The surface this binder covered was a sheet of strands bordered by helices, with aromatic side chains on the helices and a loop rich in charged residues nearby. It belonged to the staphylobilin-producing heme oxygenase of Bacillales, an enzyme that breaks down heme.

The target sequence: MFIVTNTIRVKSGHGHELEERFRNPKTVHEFPGFVRMQLLKTQDTTDHEEYVVSTTWEGKEFFEKWVESDSFKGAHAKRRESKEPSTILGNSLHTYEVVVEHLPA

The starting design, a three-helix minibinder of 79 residues: QLYPLSERTKRDLRNMAKSMIILEKMMGGGGEAYPVRMNQAKEYLREVRKEEGLDITEKQIEDNADVMYDKGLEELMNQ

Folding the sequences together gives this model.
């Protein structure tokens, strides 16, 4: 199992907007090797709200193929002209191999 | 011509772009990656300017951040 996390800092008072986006179905759920996606809200933060998007994949190769899919280059070129401020303040991405797991009996 | 940033600084910028592009894809699009990344990259480069005593201008900061965004996207598409 391979896990990818994206920790997201959101402007205070705007976290519900991010939550609502993740309530809508995502096409990533249909991609080969996808196992699950969870939106986690970090507890006890100040000055901002924090979320973690955790995706679990059967292996790193499935995540990499998903990243490579589609023509993101064209979509991102169009979005360079956006002038609207985002409520997302920043993010960081980490990747993990699951080396030990315990499940309920 | 781009301001000659260190290879470490350029790598950091490319990695920052890649992480935000992946996040935007997880969110199903929406176009947030570029404006959020530009803000983060500008702040990072202002810190580098201060720490290293660079004479890089705000225009050069923007130009480098923009080029490194494209390079980060290219790296994702060529994995």
């Amino acid at each position: 199992m391979f896990i990818v996390t994206n920790t997201i800092r959101v402007k205070s008072g705007h976290g519900h907007e991010l939550e609502e986006r993740f309530r809508n179905p995502k096409t990533v759920h249909e991609f080969p090797g996808f196992v699950r996606m969870q939106l986690l809200k970090t507890q006890d933060t100040t000055d901002h709200e924090e979320y973690v998007v955790s995706t679990t994949w059967e292996g790193k190769e499935f995540f990499e193929k998903w990243v490579e899919s589609d023509s993101f280059k064209g979509a991102h070129a169009k979005r360079r002209e956006s002038k609207e401020p985002s409520t997302i303040l920043g993010n960081s991405l980490h990747t993990y191999e699951v080396v030990v797991e315990h499940l309920p009996a | 011509q781009l301001y000659p940033l260190s290879e470490r600084t350029k790598r950091d910028l490319r990695n920052m772009a890649k992480s935000m592009i992946i996040l935007e894809k997880m969110m199903g699009g929406g176009g947030e990656a570029y404006p959020v990344r530009m803000n983060q990259a500008k702040e990072y480069l202002r810190e580098v300017r201060k720490e290293e005593g660079l004479d890089i201008t705000e225009k050069q900061i923007e130009d480098n951040a923009d080029v490194m965004y494209d390079k980060g996207l290219e790296e994702l598409m060529n994995q």

Every complex here was modeled and every binding outcome predicted from those models, so nothing was measured. At the start, the binder's first helix lay against the target's strands and helices, its second reached target Arg21, Arg80 and Ile88, and its third rested on target Val67 and Phe72. A script chose the changes, always in the binder, and made each mutant from the current lead, the best design up to that point.

The Met27Leu/Gly30Ala/Gly31Glu mutant, set against the starting design, was a stronger predicted binder. In the first helix, Leu27 kept methionine's contacts with target Arg21 and Phe22 but gave up Ile88 and Lys26. In the second, Ala30 settled on target Gly74, while Glu31 only grazed the surface. The binder shifted, bringing its Asn15 onto target Leu93. Replacing the glycines may have steadied the helix, though no change was tested alone. All three were carried forward.

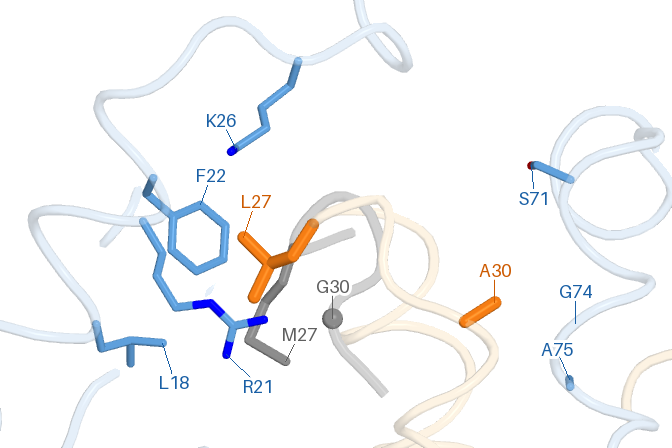
Met27Leu and Gly30Ala near target Arg21, Phe22 and Gly74, with old side chains gray, new ones orange and target residues blue. Dashes in these pictures mark polar contacts in a single prediction; the discussion ignores those that don't recur across predictions.

All told, Met26Gln/Asn39Gln was predicted to bind far more weakly than the current lead. Binder Met26 had rested against target Thr55 and Trp66; glutamine instead hydrogen-bonded to Asn6 and lay against Phe22 and Val53. A polar amide may be costly in such greasy surroundings, although Gln39, which merely brushed target Ser86, could share the blame.

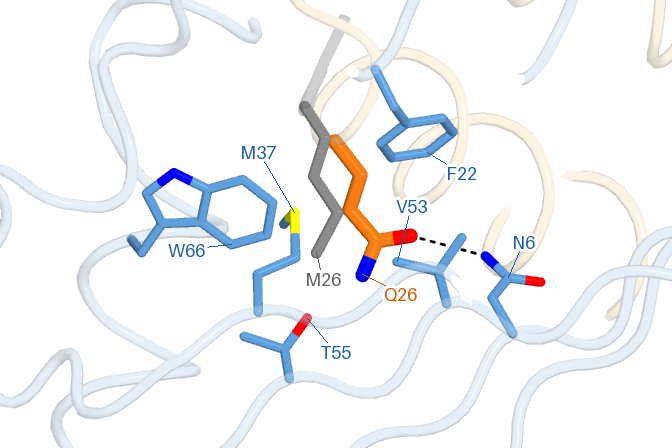
Met26Gln among target Asn6, Phe22, Val53, Thr55 and Trp66.

The modeled interface after Met26Gln/Leu27Met/Pro35Ser was plausibly less stable. Gln26 again bonded to target Asn6, and Met27 recovered target Ile88 and Lys26. Ser35 lost proline's packing along target Arg79, Glu81 and Ser82, and the binder moved, taking its Asn15 off target Leu93. The recovered contacts apparently did not cover those losses.

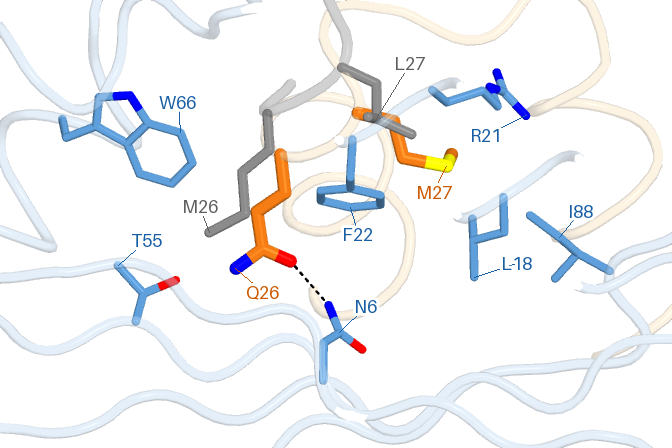
Met26Gln and Leu27Met with target Asn6, Arg21, Phe22, Trp66 and Ile88.

Relative to the current lead, Lys25Met/Asn39Gln made the predicted interaction much weaker. Met25 stayed on target Trp66 and Val67, but lost Phe72 and lysine's hydrogen bonds to Ser69, Ser71 and the Trp66 backbone. Gln39, at a previously idle position in the second helix, engaged target Pro85 and Ser86, while binder Asn15 again left target Leu93. Either change could have been responsible.

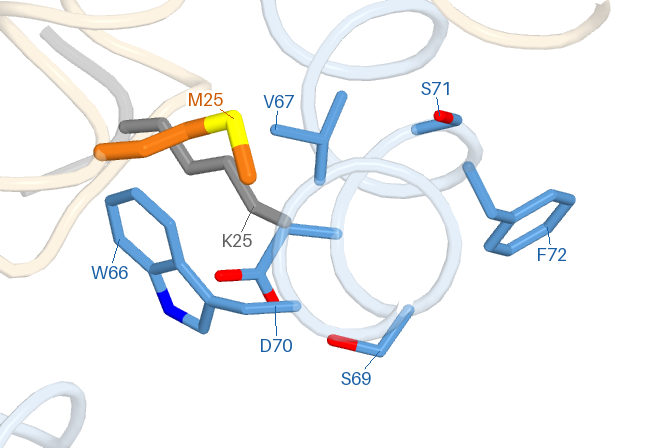
Lys25Met beside target Trp66, Val67, Ser69, Asp70 and Phe72.

Modeled next was Lys25Met/Arg37Tyr, and it appeared to enhance binding. This time Met25 lay across target Trp66, Val67, Ser71 and Phe72, suggesting that nonpolar packing could replace lysine's hydrogen bonds. Position 37 had no lasting contact before or after, so the contacts do not explain any part it played. The result cast suspicion back on Asn39Gln, and this mutant became the current lead.

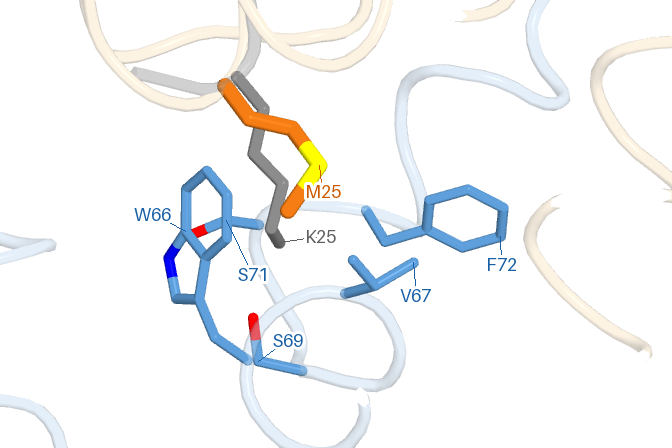
Lys25Met beside target Trp66, Val67, Ser71 and Phe72.

Against the current lead, Ser19Asn/Ala30Ser/Asp70Gln likely lost on predicted binding. Binder Ser19 had hydrogen-bonded to target Asn6, Asn91 and Ser92, and asparagine, perhaps too large there, bonded only through its backbone. Ser30 traded target Gly74 and Ala75 for a bond to Arg21, Gln70 dropped the salt bridge to target Lys78, and the binder shifted.

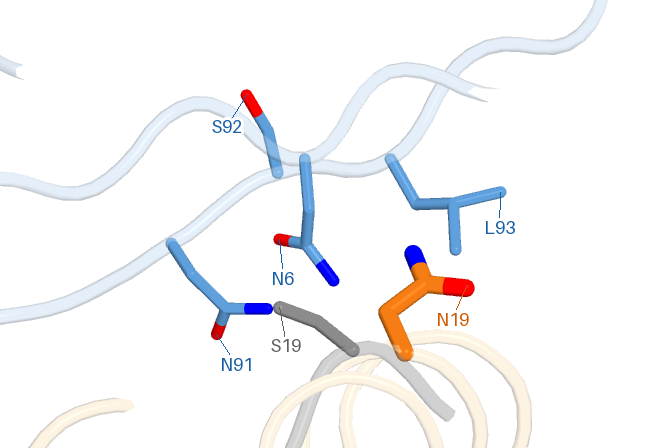
Ser19Asn with target Asn6, Asn91, Ser92 and Leu93.

The Met25Phe/Met77Ala mutant was a weaker predicted binder than the current lead. Of methionine's partners, the rigid Phe25 ring kept only target Trp66, and Ala77 in the third helix no longer reached target Phe72. Binder Leu73 and Leu76 lost that ring too, so uncovering it was a plausible cause.

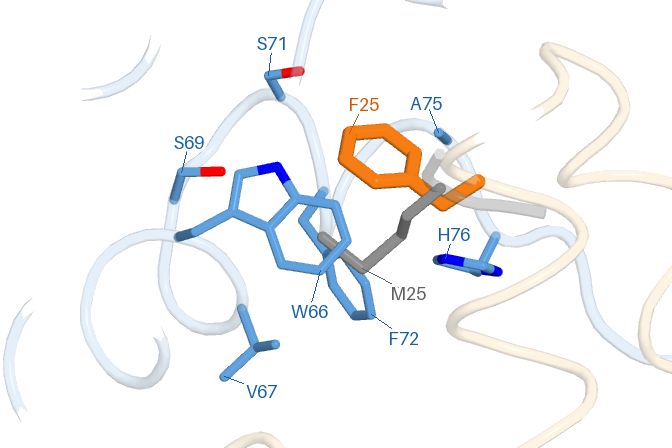
Met25Phe near target Trp66, Val67, Ser71 and Phe72.

Overall, Glu31Arg/Leu73Met bound more weakly in the model. Glu31 had touched target Gly74, whereas arginine put a positive charge close to target Arg79, probably an unfavorable pairing. Met73 reached target Ala77 in place of leucine's Phe72, Ala75 and His76, and the whole binder moved.

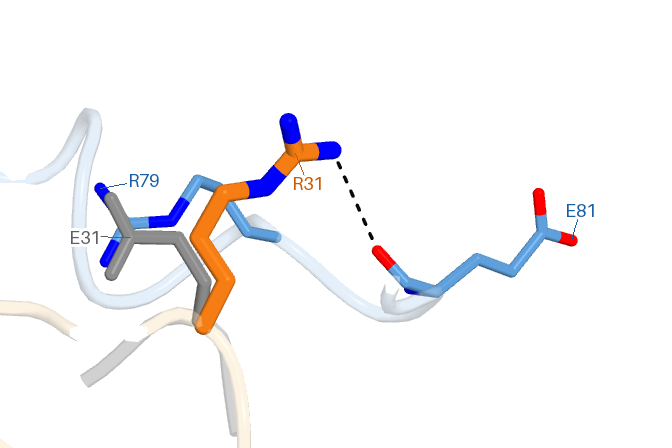
Glu31Arg near target Arg79 and Glu81, with the old binder laid onto the new pose.

After Met26Ser/Tyr34Asp/Gln79Lys, the interface was predicted to be far less stable. Serine seemed too short to replace Met26 against target Thr55 and Trp66. Asp34 exchanged tyrosine's packing on target Lys78 for a hydrogen bond to Ser86, and the terminal Lys79 largely let go of target Glu64. With packing lost at widely separated sites, the binder also shifted.

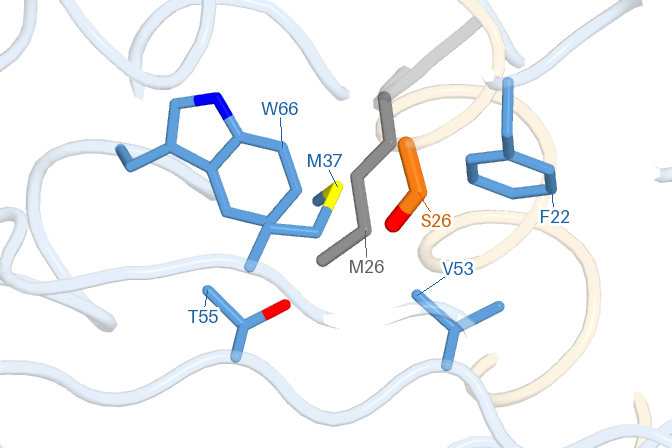
Met26Ser among target Phe22, Met37, Val53, Thr55 and Trp66.

Compared with the current lead, Glu31Ser/Pro35Ile/Leu76Ser made the computed interaction weaker. Ile35 gained a contact with target Ser82, but Ser31 left target Gly74 and Ser76 lost leucine's hold on target Phe72. The binder again changed position. A small polar side chain was probably a poor substitute beside an aromatic ring.

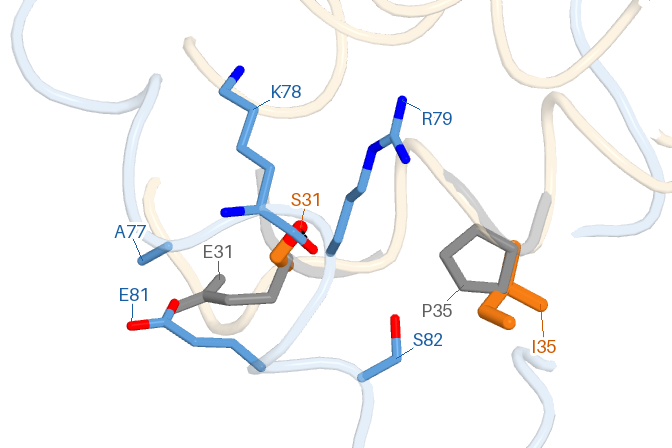
Glu31Ser and Pro35Ile near target Lys78, Glu81 and Ser82, with the old binder laid onto the new pose.

The next mutant modeled was Ile21Leu/Met25Arg/Gln40Asn, which appeared to impair binding. Arg25 added a salt bridge to target Asp70 and hydrogen bonds to Trp66, Val67 and Ser69. However, Leu21 kept target Phe72 without Ala75, and the shorter Asn40 lost glutamine's bond to the target's Ile88 backbone. Polar groups must shed water to pair up, which may have limited arginine's benefit.

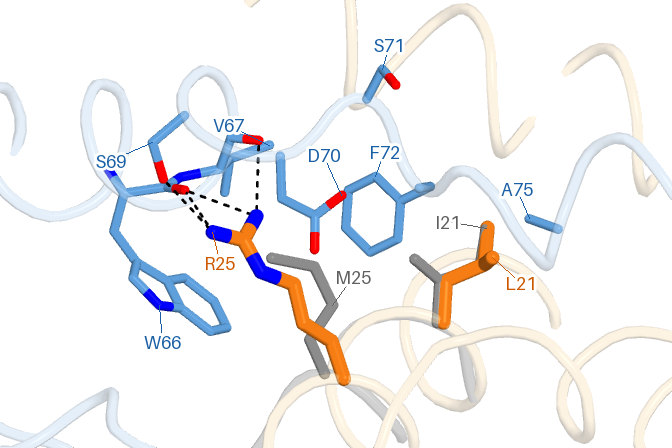
Met25Arg and Ile21Leu with target Trp66, Ser69, Asp70, Phe72 and Ala75.

Leu23Ser/Met26Leu/Gln40Met likely fell behind the current lead on predicted binding. Ser23 gave up leucine's packing against target Ile8 and Phe22. Leu26 kept target Trp66 and swapped Thr55 for Val28 and Met37, while Met40 lay along target Ile88, Gly90 and Asn91 without glutamine's hydrogen bond. Space left at position 23 may have outweighed the new packing.

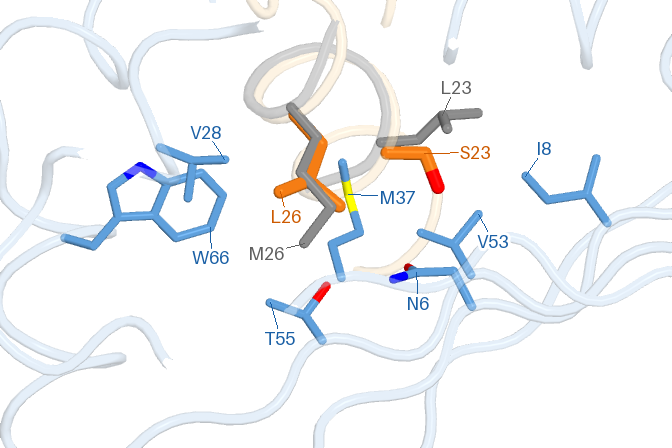
Met26Leu and Leu23Ser with target Ile8, Val28, Met37, Thr55 and Trp66.

Set against the current lead, Met26Tyr/Gly29Ser/Val36Leu was a stronger predicted binder. Tyr26 retained target Thr55 and Trp66, added Val28, Met37 and Val53, and hydrogen-bonded to Thr55. A ring tipped with a hydroxyl seemed well suited to a greasy pocket containing a threonine. Ser29, in the binder's loop, made a new bond to target Arg21, while Leu36, like valine, hardly met the target. Credit could not be divided, and all three changes entered the current lead.

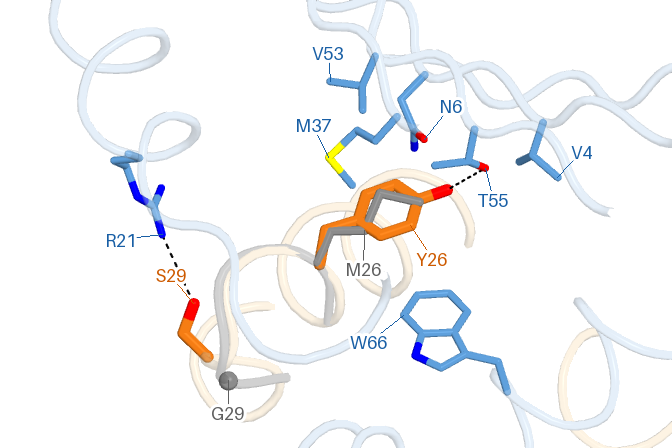
Met26Tyr and Gly29Ser with target Arg21, Met37, Val53, Thr55 and Trp66.

Taken together, Met20Ala/Tyr26Gln/Glu32Asp gave far weaker predicted binding. Gln26 preserved the hydrogen bond to target Thr55 but lost packing against Val28, Val53 and Thr55, suggesting that the bond could not stand in for the ring. Ala20 lost a backbone bond to target Asn91, whereas Asp32 maintained the salt bridge with target Arg79.

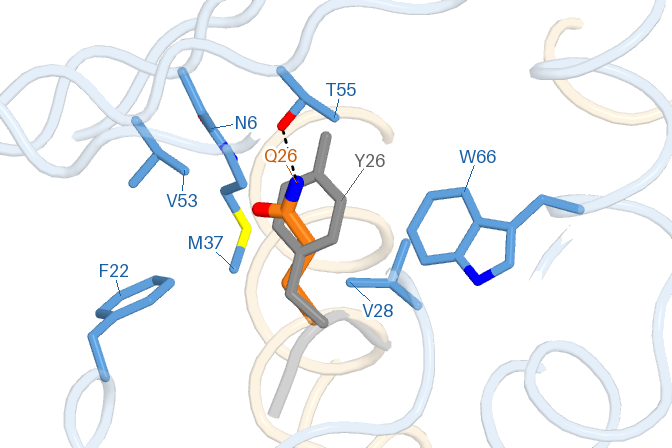
Tyr26Gln among target Val28, Met37, Val53, Thr55 and Trp66.

The computed interface after Asn15Met/Ser19Asn/Tyr34Phe was plausibly much less stable. Met15 abandoned asparagine's packing and hydrogen bond at target Leu93, and Asn19 again failed to reproduce serine's side-chain bonds. Phe34 came away from target Lys78. The first helix probably depended on closely fitted polar groups where it met the strands.

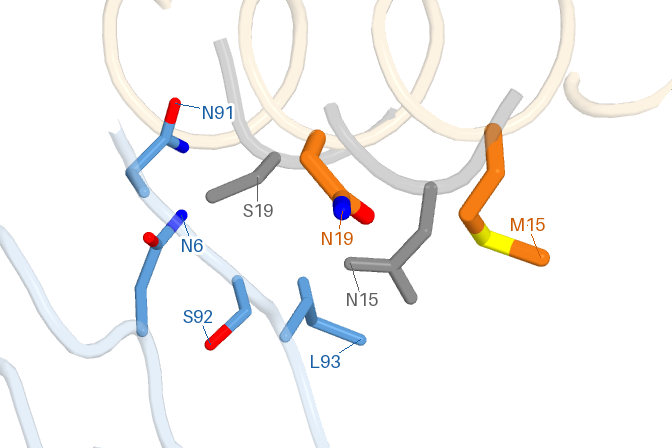
Ser19Asn and Asn15Met with target Asn6, Asn91, Ser92 and Leu93.

Relative to the current lead, Asn15Val/Met20His/Leu27Trp weakened the predicted interaction. Val15 touched target Ser92 but had no amide to bond with Leu93, and His20 lost the backbone bond to target Asn91. Trp27 met the same target residues as leucine, Arg21 and Phe22, so its bulk brought no new partners to offset those losses.

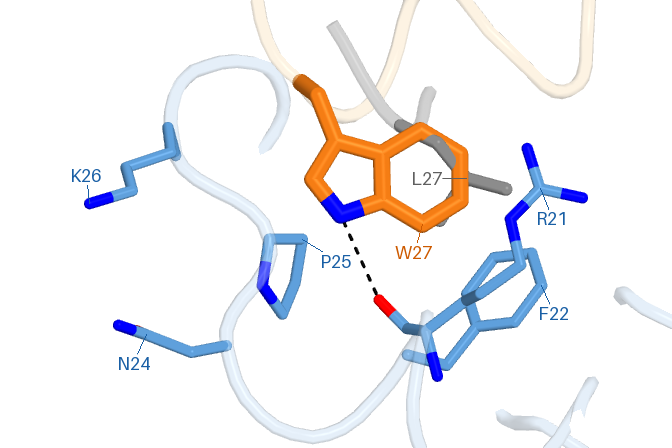
Leu27Trp near target Arg21, Phe22 and Lys26.

When Ile22Trp/Ser29Lys was modeled, it appeared to impair binding severely. Trp22 kept isoleucine's contacts with target Phe63, Trp66 and Leu93 and extended to Val4, Asn6, Val53 and Thr55. Meanwhile binder Tyr26 lost target Val53 and its bond to Thr55, as though the rings competed for one pocket. Lys29 replaced serine's bond to target Arg21 with a salt bridge to Glu84.

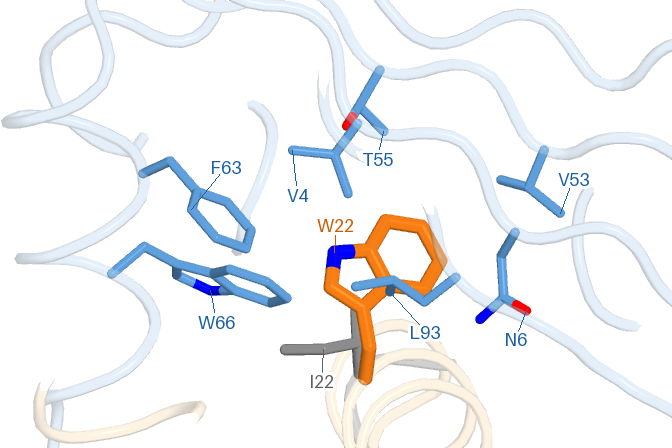
Ile22Trp among target Val53, Thr55, Phe63, Trp66 and Leu93.

Against the current lead, Asp70Trp/Leu73Ser likely lost on computed binding. In the third helix, Trp70 touched target Ala75 but sacrificed the salt bridge to Lys78, and Ser73 withdrew from target Phe72 and His76. The large ring apparently made up for neither the charge pair nor leucine's packing.

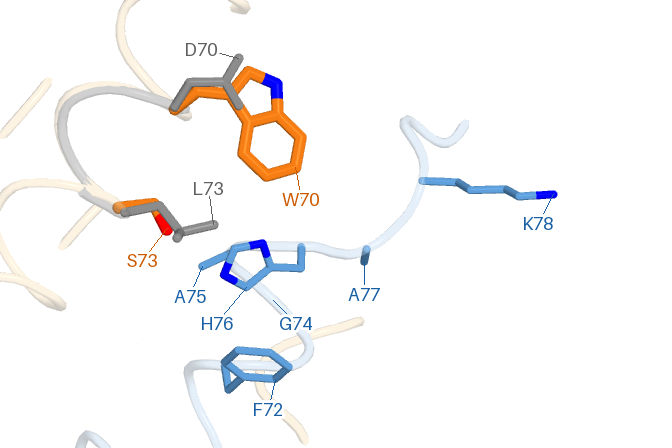
Leu73Ser and Asp70Trp with target Phe72, Ala75, His76 and Lys78.

The Ile21Met/Ala30Leu/Leu73Glu mutant was predicted to be a weaker binder than the current lead. Met21 lost isoleucine's contacts with target Phe72 and Ala75, and Glu73 left target Phe72 and His76 to bond with the Ala75 backbone. Leu30 added target Asp70 and Lys73 to Gly74, seemingly too little to repay the lost cover on Phe72.

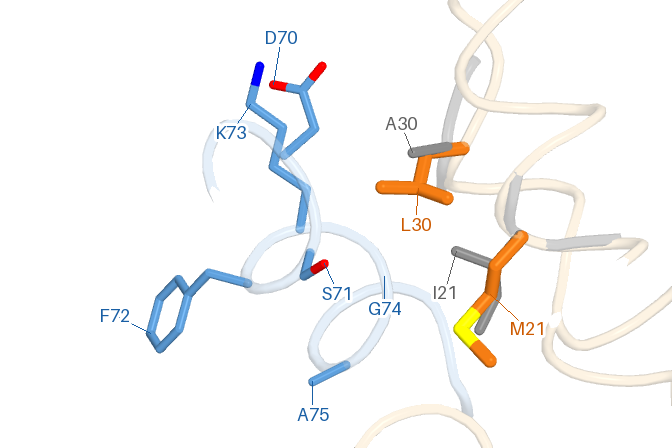
Ala30Leu and Ile21Met with target Asp70, Phe72, Lys73, Gly74 and Ala75.

The best design overall therefore carried Lys25Met/Met26Tyr/Met27Leu/Gly29Ser/Gly30Ala/Gly31Glu/Val36Leu/Arg37Tyr. It was predicted to bind far better than the starting design, and its interface was modeled with confidence.

Its sequence: QLYPLSERTKRDLRNMAKSMIILEMYLGSAEEAYPLYMNQAKEYLREVRKEEGLDITEKQIEDNADVMYDKGLEELMNQ

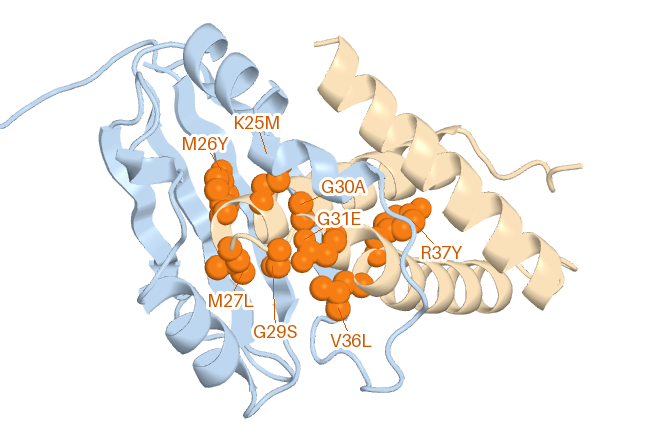
The whole final complex, with the target pale blue, the binder pale orange and side chains that differ from the start as orange spheres.

For this target, the predictions favored a first helix that combined nonpolar packing with well-placed hydrogen bonds, although changes always came in groups and individual roles remain inferences. Binder position 26 did best with tyrosine, filling the pocket of target Val28, Met37, Val53 and Trp66 and bonding to Thr55; every mutant with glutamine, serine or leucine there fell behind. Around it, the models preferred medium-sized nonpolar residues, Ile22, Leu23, Met25 and Leu27, and disfavored mutants with aromatic rings at 22, 25 or 27. Toward target Asn6 and the strand from Asn91 to Leu93, they favored the compact polar Asn15 and Ser19.

Elsewhere, the predictions favored keeping target Phe72 covered by binder Ile21, Met25, Leu73, Leu76 and Met77, and facing target Lys78 and Arg79 with acidic residues at binder positions 32, 66 and 70. They argued against small or polar replacements around Phe72, a positive charge beside Arg79, glutamine at binder position 39, and extra bulk that gained contacts at the expense of Tyr26.